# Nanobody edits against a ribbon-helix-helix protein

The target is a ribbon-helix-helix domain-containing protein from Caulobacteraceae.

Target sequence: MPGLKKRSLLLGGHATSVALEPEFWAVLEDMSAKRKTSLAKLIAAIDGERGDHLLASSCRLTALAYSLSVPERARGRSPKEQPPSKPDVAQT

Starting nanobody, numbered sequentially along the chain: DVQLVESGGGLVQAGGSLGLSCAASGTIRSFDDVGWYRQAPGKQREMVATSLFKSITNYADSAKGRFTISRDNAKNTVYLQMNSLKPEDTAVYYCNYERLRFGSRGNNYWGQGTQVTVSS

Computed backbone of the complex, before any changes:
């Protein structure tokens, strides 16, 4: 398959092969890193919620939706960073 | 802007159970983190439970085996079922939604909190 990179992953105790274009793997790897979870756990979670869709399709759609998230400049720039009455958690 | 509203807090006896809800004003995506945090008087806010998708969950050691986080993305609602409550669980409980995107850190949204008081 030209342009596809195949990976074997242990999903729910079963070896599963998933083939995606390298660009989608890069996005999914970024997602798993930011969530501090393994790529295999991330793909297993996608698999568990894919319904009737093929796993590769669900992976691509997840990567796409994650990449199309609104940049900070317009929509995510200014949620109120401080609750009105409580100190924030040490994240910000 | 996403607003989060917690409900379900109250006074409960030790050993009792309480269910918290968090309604979001906007869409909660399956690949965004949701969580429950708590803050007791004089202490820092601490993580209680988080969920990425329905299946990737994390719990503080103090909550493991007693608390269950769940999410209903169709209803934009996050839940925390708390069982076997102890006086040490007394705190204000906050809902958190972290929206991440490729190439950036992301945004955190917090509710105003709901008080949980566990009497001995």
């Amino acid at each position: 398959m030209p342009g596809l990179k195949k990976r074997s992953l242990l999903l729910g105790g079963h070896a599963t092969s998933v083939a995606l274009e390298p660009e989608f793997w890069a996005v999914l790897e970024d997602m798993s890193a930011k969530r501090k979870t393994s790529l295999a756990k991330l793909i297993a979670a996608i698999d568990g919620e894919r319904g009737d869709h093929l796993l590769a399709s669900s992976c691509r759609l997840t990567a796409l939706a994650y990449s199309l998230s609104v940049p900070e400049r317009a929509r995510g720039r200014s949620p109120k960073e401080q609750p009105p009455s409580k100190p924030d958690v040490a994240q910000t | 802007d996403v607003q989060l509203v917690e409900s379900g807090g109250g006074l409960v006896q030790a050993g009792g159970s309480l269910g918290l809800s968090c309604a979001a004003s906007g869409t909660i995506r399956s690949f965004d983190d949701v969580g429950w945090y708590r803050q007791a008087p004089g202490k820092q806010r601490e993580m209680v439970a988080t969920s990425l998708f329905k299946s990737i969950t994390n719990y503080a050691d103090s909550a493991k085996g007693r608390f269950t986080i769940s999410r209903d993305n169709a209803k934009n609602t996050v839940y925390l079922q708390m069982n076997s409550l102890k006086p040490e669980d007394t705190a204000v409980y906050y809902c958190n939604y972290e929206r991440l995107r490729f190439g950036s850190r992301g945004n955190n949204y917090w509710g105003q909190g709901t008080q949980v008081t566990v009497s001995s």

All structures and contacts here are modelled, and the binding outcomes drawn from them are predictions, not measurements.

## F102L + N107T

Binding-wise, the F102L + N107T mutant is predicted to be improved, and it becomes the template. In CDR3, Leu102 gives up phenylalanine's contact with the target's Val27 but keeps Asp30, Tyr66, Ser67 and a main-chain hydrogen bond with Tyr66. Asn107 only grazed target Glu72, and threonine finds no stable partner. These contacts don't explain the gain.

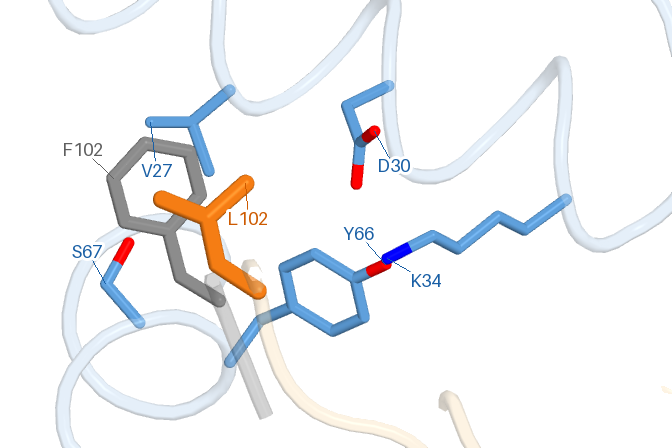
F102L near Val27, Asp30 and Tyr66, with the old side chain gray, the new one orange and target residues blue. The close-ups each come from a single predicted structure, whose polar contacts are dashed; the text goes by what most predictions agree on, which may be fewer bonds.

## D32T

The predicted effect of D32T is much weaker binding. Asp32 in CDR1 forms a salt bridge with the target's Arg35, and with threonine the model cannot place the binder reliably. The lost charge may matter, or the branched side chain may disturb the loop.

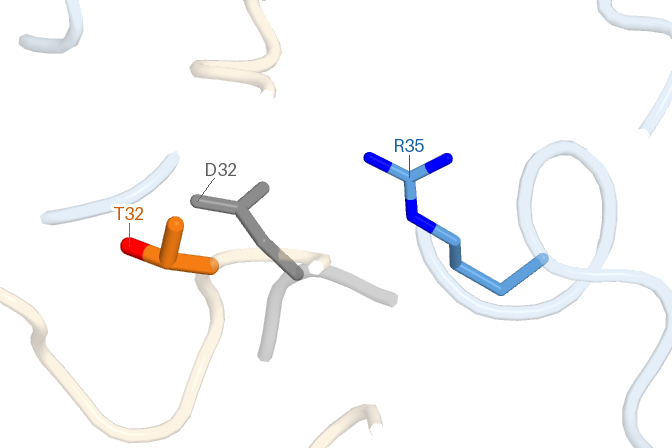
D32T beside target Arg35.

## E98I + R99K + G103D

Modelled engagement drops sharply with E98I + R99K + G103D, leaving no trustworthy pose. Of these CDR3 residues, Arg99 has no lasting contact and Gly103 just brushes target Lys34. Glu98 is the main suspect, since isoleucine cannot replace its salt bridges to target Arg35 and Lys86.

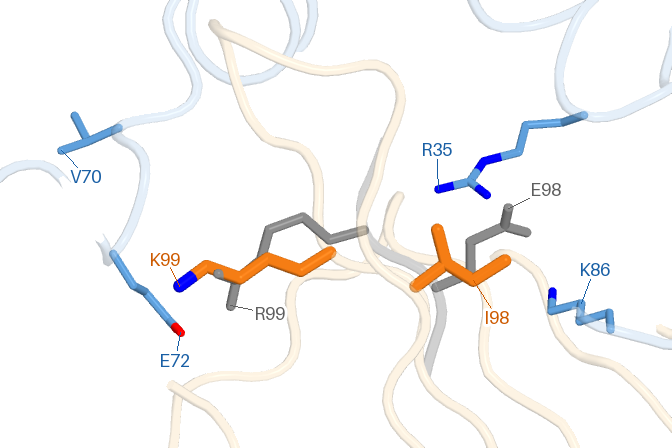
E98I and R99K, overlaid on the earlier pose, near Arg35 and Lys86.

## D32W + F53N + N96W

This mutant, D32W + F53N + N96W, is predicted to be badly impaired, and its placement is uncertain. It removes Asp32's salt bridge to target Arg35, Asn96's hydrogen bond to target Lys86, and the Phe53 ring that CDR2 lays across the target's helical Leu42, Ala45, Ile46 and Glu49. Any of these losses could contribute.

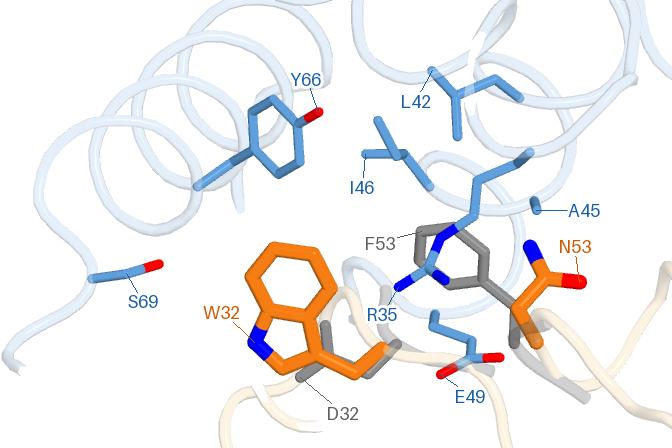
F53N and D32W, overlaid on the earlier pose, with Arg35, Leu42, Ala45 and Ile46.

## D33E

With D33E, binding is expected to get stronger, and the mutant becomes the template. Asp33 in CDR1 lay against the target's Arg35 and paired with its charge. Glutamate pairs with Lys86, in a target loop, instead. Its extra methylene probably brings that second basic residue within reach.

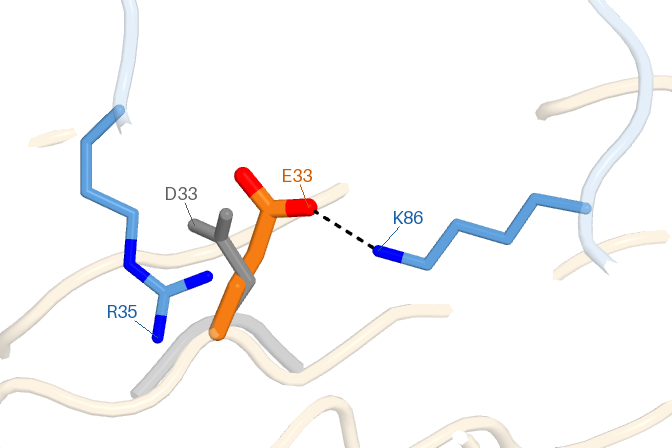
D33E with target Arg35 and Lys86.

## N96L + G103S + T107V

Predicted engagement is greatly reduced by N96L + G103S + T107V, and no convincing complex emerges. Gly103 and Thr107 make little or no contact, whereas Asn96 rests against target Lys86 and hydrogen-bonds to it. Leucine's side chain cannot make that bond, though losing glycine's flexibility could also hurt CDR3.

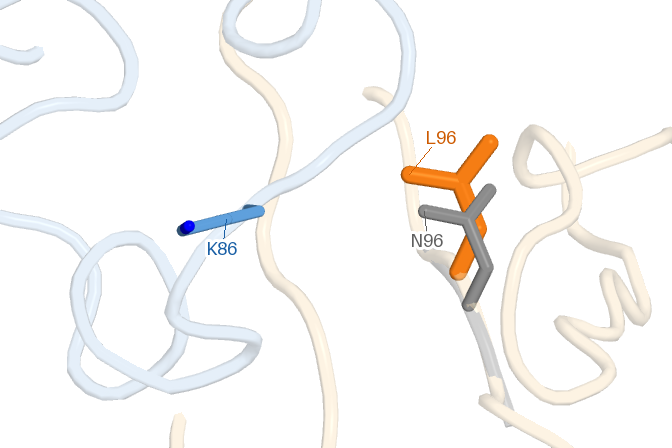
N96L beside target Lys86.

## E33D + S104V

Binding-wise, E33D + S104V is computed to be impaired. Asp33 returns to the target's Arg35 and lets go of Lys86. New hydrogen bonds, from the Val104 and Arg101 backbones to target Lys34 and from Ser30 to target Glu49, evidently don't compensate. This fits a preference for Glu33, although the valine may contribute.

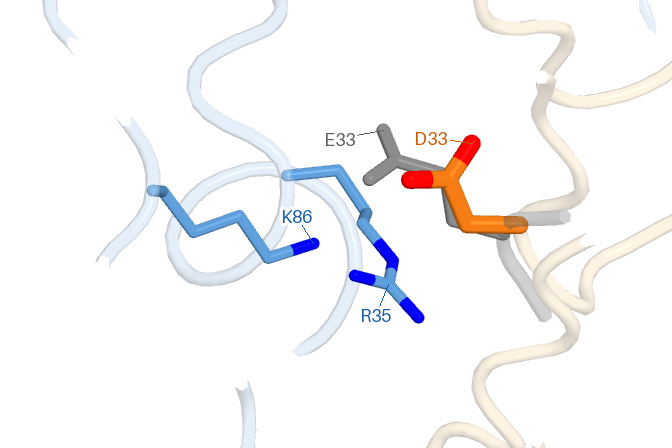
E33D with target Arg35 and Lys86.

## F31G

F31G is predicted to make binding neither stronger nor weaker, so the template stays. The CDR1 ring covered the target's Met31, Thr62, Ala65 and Tyr66; glycine keeps only the backbone hydrogen bond to Arg35. Meanwhile the binder's Phe53 picks up Met31 and its Ser30 bonds to Glu49, perhaps offsetting the loss.

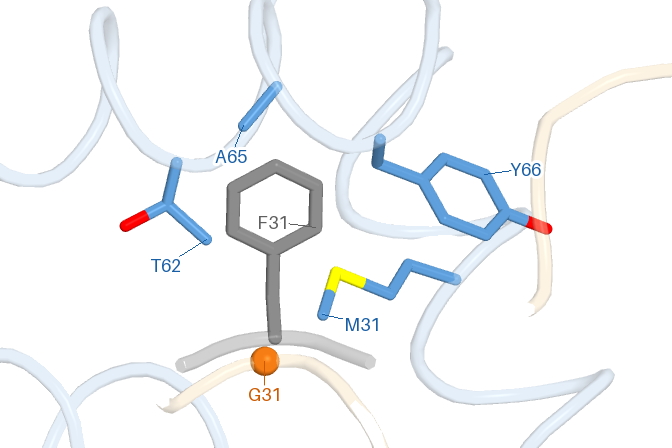
F31G against Met31, Thr62, Ala65 and Tyr66.

## S30G + F31G + L52F

Modelled engagement improves with S30G + F31G + L52F, which becomes the template. In CDR2, Leu52 contacted only the target's Arg35, while phenylalanine also reaches Met31, Thr37 and Leu42. The two glycines make only glancing contacts, and Asp32 loses its Arg35 salt bridge, so that bridge seems dispensable here. Since F31G alone was neutral, the new ring is a plausible source of the gain, but S30G may share it.

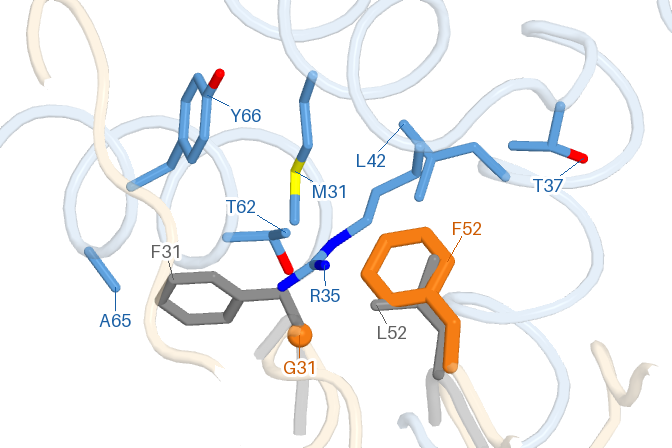
F31G and L52F around Met31, Arg35, Thr37 and Leu42.

## L102F

The L102F mutant is predicted to be impaired. Phenylalanine regains the target's Val27 and retains leucine's contacts, and the binder's Arg101 adds a backbone bond to target Lys34. Extra contact is no help here, perhaps because the rigid ring fits less comfortably. This suggests that leucine contributed to the first mutant's gain.

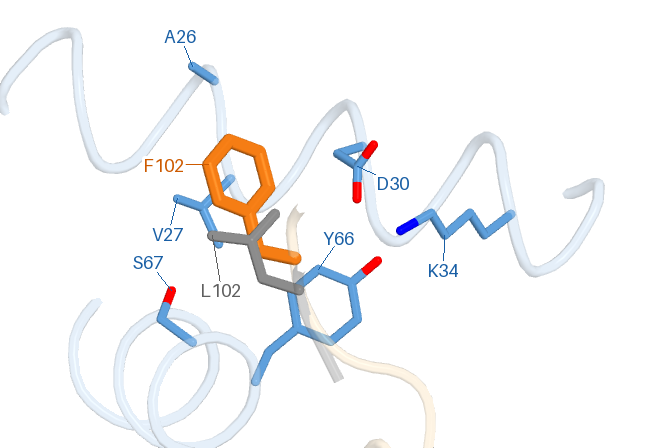
L102F near Val27, Asp30, Tyr66 and Ser67.

## F52W

The expected effect of F52W is weaker binding. Tryptophan meets the same target residues as phenylalanine: Met31, Arg35, Thr37 and Leu42. Elsewhere, binder Phe53 gains Met31 and binder Arg45 gains Pro84. No lost contact accounts for the decline, but the indole may be too bulky.

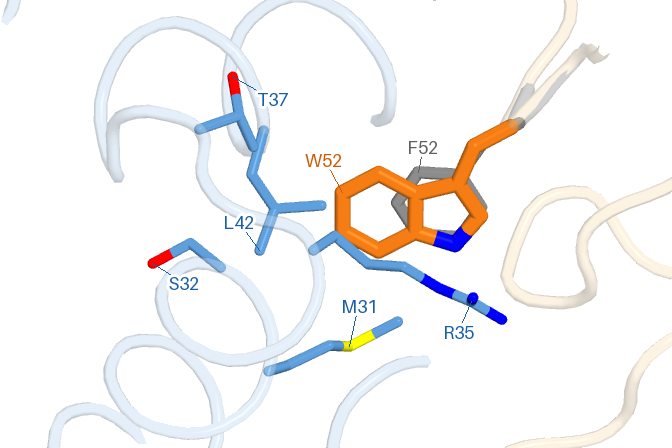
F52W among Met31, Arg35, Thr37 and Leu42.

## R99Y

Predicted engagement with R99Y is comparable to the template's, and the edit is not kept. Arg99 in CDR3 has no persistent partner, while tyrosine leans on the target's Val70. That contact apparently adds little.

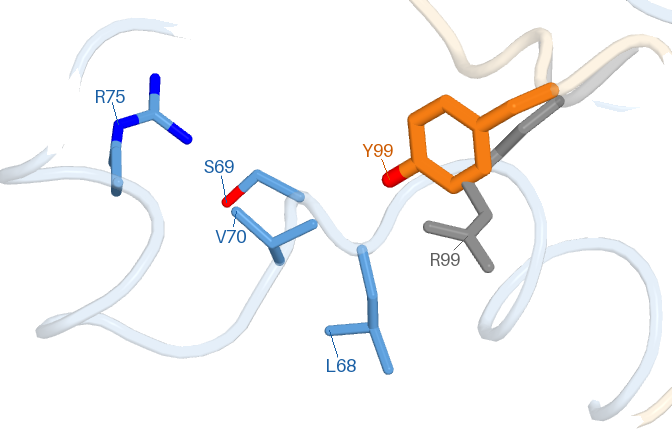
R99Y near Ser69 and Val70.

## G30Y + S55E + R101A

Binding-wise, G30Y + S55E + R101A is predicted to be severely impaired. Tyr30 gains a hydrogen bond to target Thr62, and Glu55 only skims Ala44 and Ala45. Ala101 touches target Lys34, Ser69 and Pro71, but loses arginine's packing on Tyr66 and its bond to the Ala65 backbone. Neighbouring Leu102 also loses its main-chain bond with Tyr66, so a loosened CDR3 is one possible explanation.

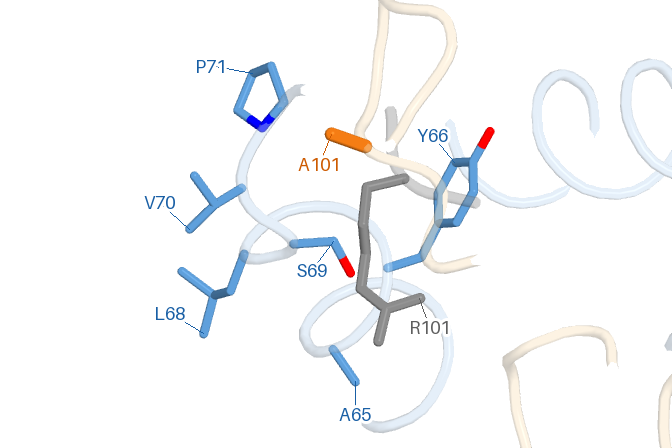
R101A near Ala65, Tyr66, Ser69 and Pro71.

## F52Y + L100F

With F52Y + L100F, modelled binding gets much weaker. Tyr52 holds the target's Arg35 and Leu42 but loses Met31 and Thr37. Phe100 in CDR3 adds Tyr66 to leucine's contacts with Lys34 and Arg35. The binder's Glu98 loses both its salt bridge and its backbone bond to Arg35, suggesting that one or both larger side chains crowd this arginine.

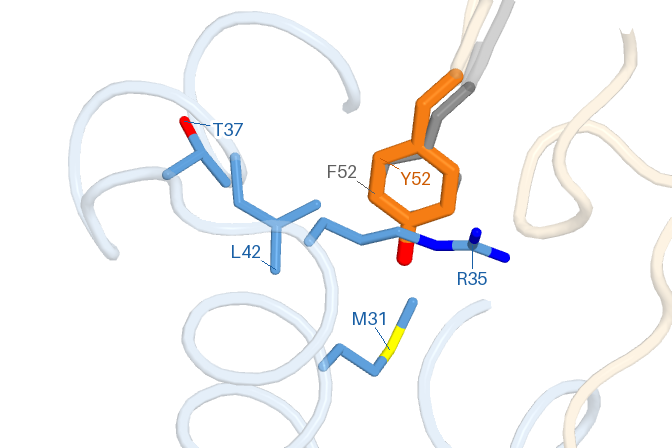
F52Y among Met31, Arg35, Thr37 and Leu42.

## R29S + L100M

Computed engagement is about the same with R29S + L100M, so the template stands. Serine drops Arg29's marginal contact with target Ala65. Methionine lies against the target's Lys34 and Arg35 as leucine does, and a flexible nonpolar chain probably suits their aliphatic stems.

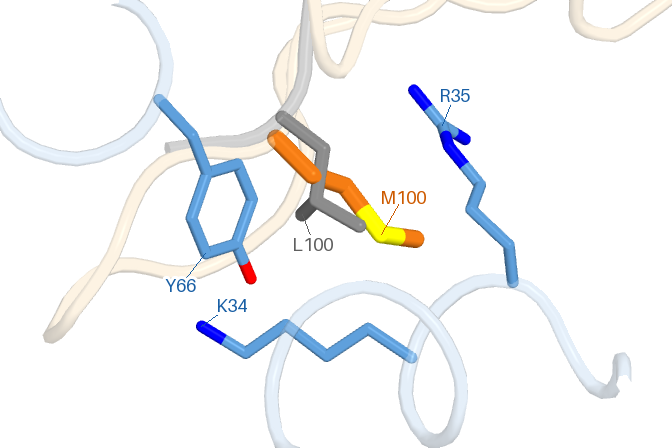
L100M with Lys34, Arg35 and Tyr66.

## G31R + L100R + R105V

The G31R + L100R + R105V mutant is predicted to be heavily impaired, and the binder shifts. Arg31 finds no partner, while Val105 picks up target Val70. Arg100 trades packing on the target's Lys34 and Arg35 for Ala65 and Ser69, with its positive charge close to Arg35. Repulsion may help drive the shift, which costs Phe53 its contact with target Leu42 and Glu98 its backbone bond to Arg35.

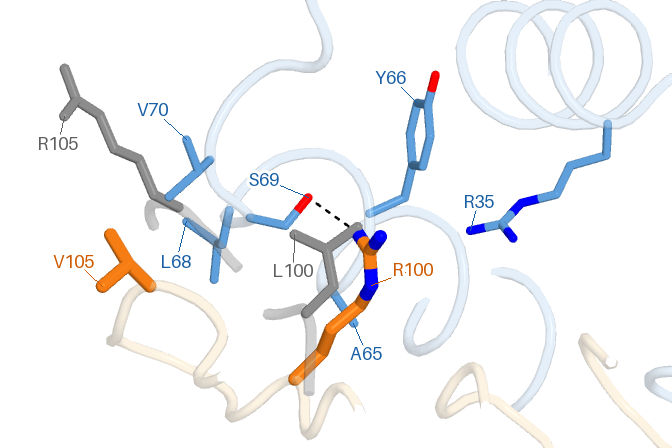
L100R and R105V near Arg35, Ser69 and Val70, with the old binder overlaid on the new pose.

## S55A + G106A

The predicted effect of S55A + G106A is stronger binding, and this becomes the template. Ser55 in CDR2 hardly reached the target's Ala45; alanine settles against it, methyl suiting a small nonpolar patch. Residue 106 stays clear of the target, but alanine might steady CDR3, where Leu100 now reaches target Tyr66. Either edit could be responsible.

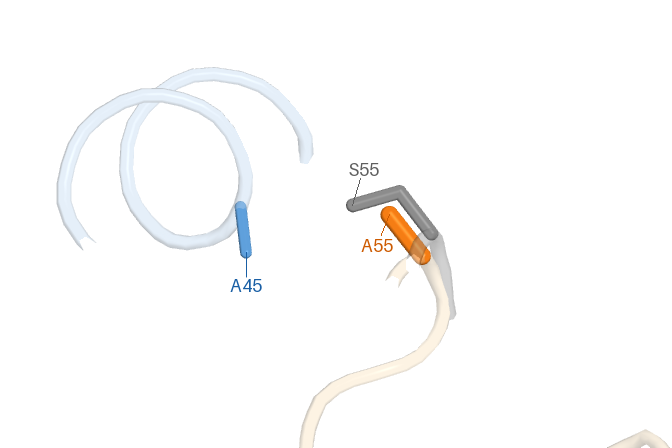
S55A beside target Ala45.

## G30S + D32E + L100I

Modelled engagement falls steeply with G30S + D32E + L100I, and the binder repositions. Ser30 hydrogen-bonds to target Glu49, while Glu32 loses aspartate's faint contact with Arg35. Ile100 leaves the target's Lys34, Arg35 and Tyr66 for Ala65 and Ser69. The binder also loses Gly31's backbone bond to Arg35 and Ala55's packing. Isoleucine's branching may fit poorly, but the CDR1 edits are equally suspect.

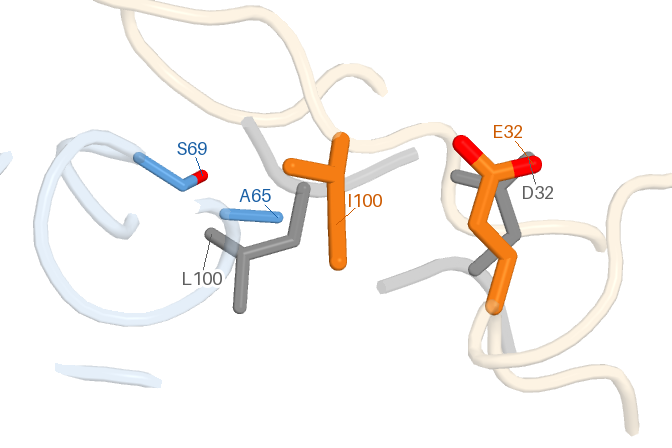
L100I and D32E with Ala65 and Ser69, the old binder overlaid on the new pose.

## The final design

The best design is the S55A + G106A mutant, which carries S30G + F31G + D33E + L52F + S55A + F102L + G106A + N107T relative to the start. It is predicted to bind far better than the starting nanobody, and its interface is modelled with confidence.

Final sequence: DVQLVESGGGLVQAGGSLGLSCAASGTIRGGDEVGWYRQAPGKQREMVATSFFKAITNYADSAKGRFTISRDNAKNTVYLQMNSLKPEDTAVYYCNYERLRLGSRATNYWGQGTQVTVSS

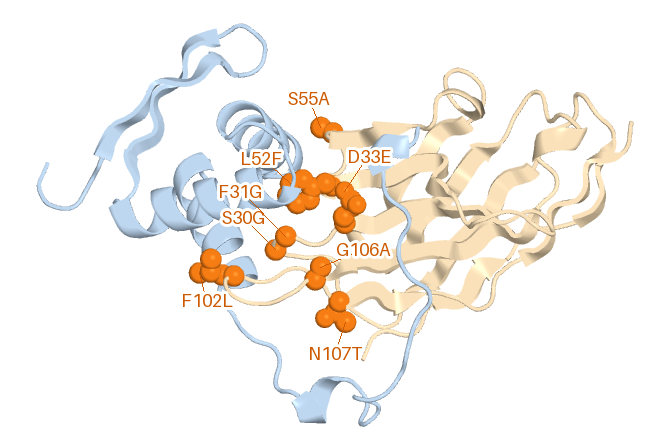
The whole final complex, with the target pale blue, the binder pale orange and side chains that differ from the start as orange spheres.

## What this target wants

The predictions favor acidic and polar partners for the target's Arg35 and Lys86. In the final model, the binder's Glu33 and Glu98 each pair with both, while Asn96 and framework Tyr37 hydrogen-bond to Lys86. Framework Trp110 rests against the same target loop.

On the helices, they favor well-sized nonpolar side chains: Phe52 against target Met31 and Leu42, Phe53 across Leu42, Ala45 and Ile46, and Ala55 on Ala45. In CDR3, leucine or methionine at 100 covers the stems of target Lys34 and Arg35, while Arg101 and Leu102 hold the region around Tyr66. Positions 29 and 99 look tolerant, and 31 needs no ring.

The predictions disfavor Trp52, Phe102 and Thr32, each tested alone. Asp32 seems worth keeping even without its salt bridge, since every mutant replacing it fares badly. Evidence from combined edits also cautions against Tyr52, a positive charge at 100, and replacing Phe53, Asn96, Glu98 or Arg101.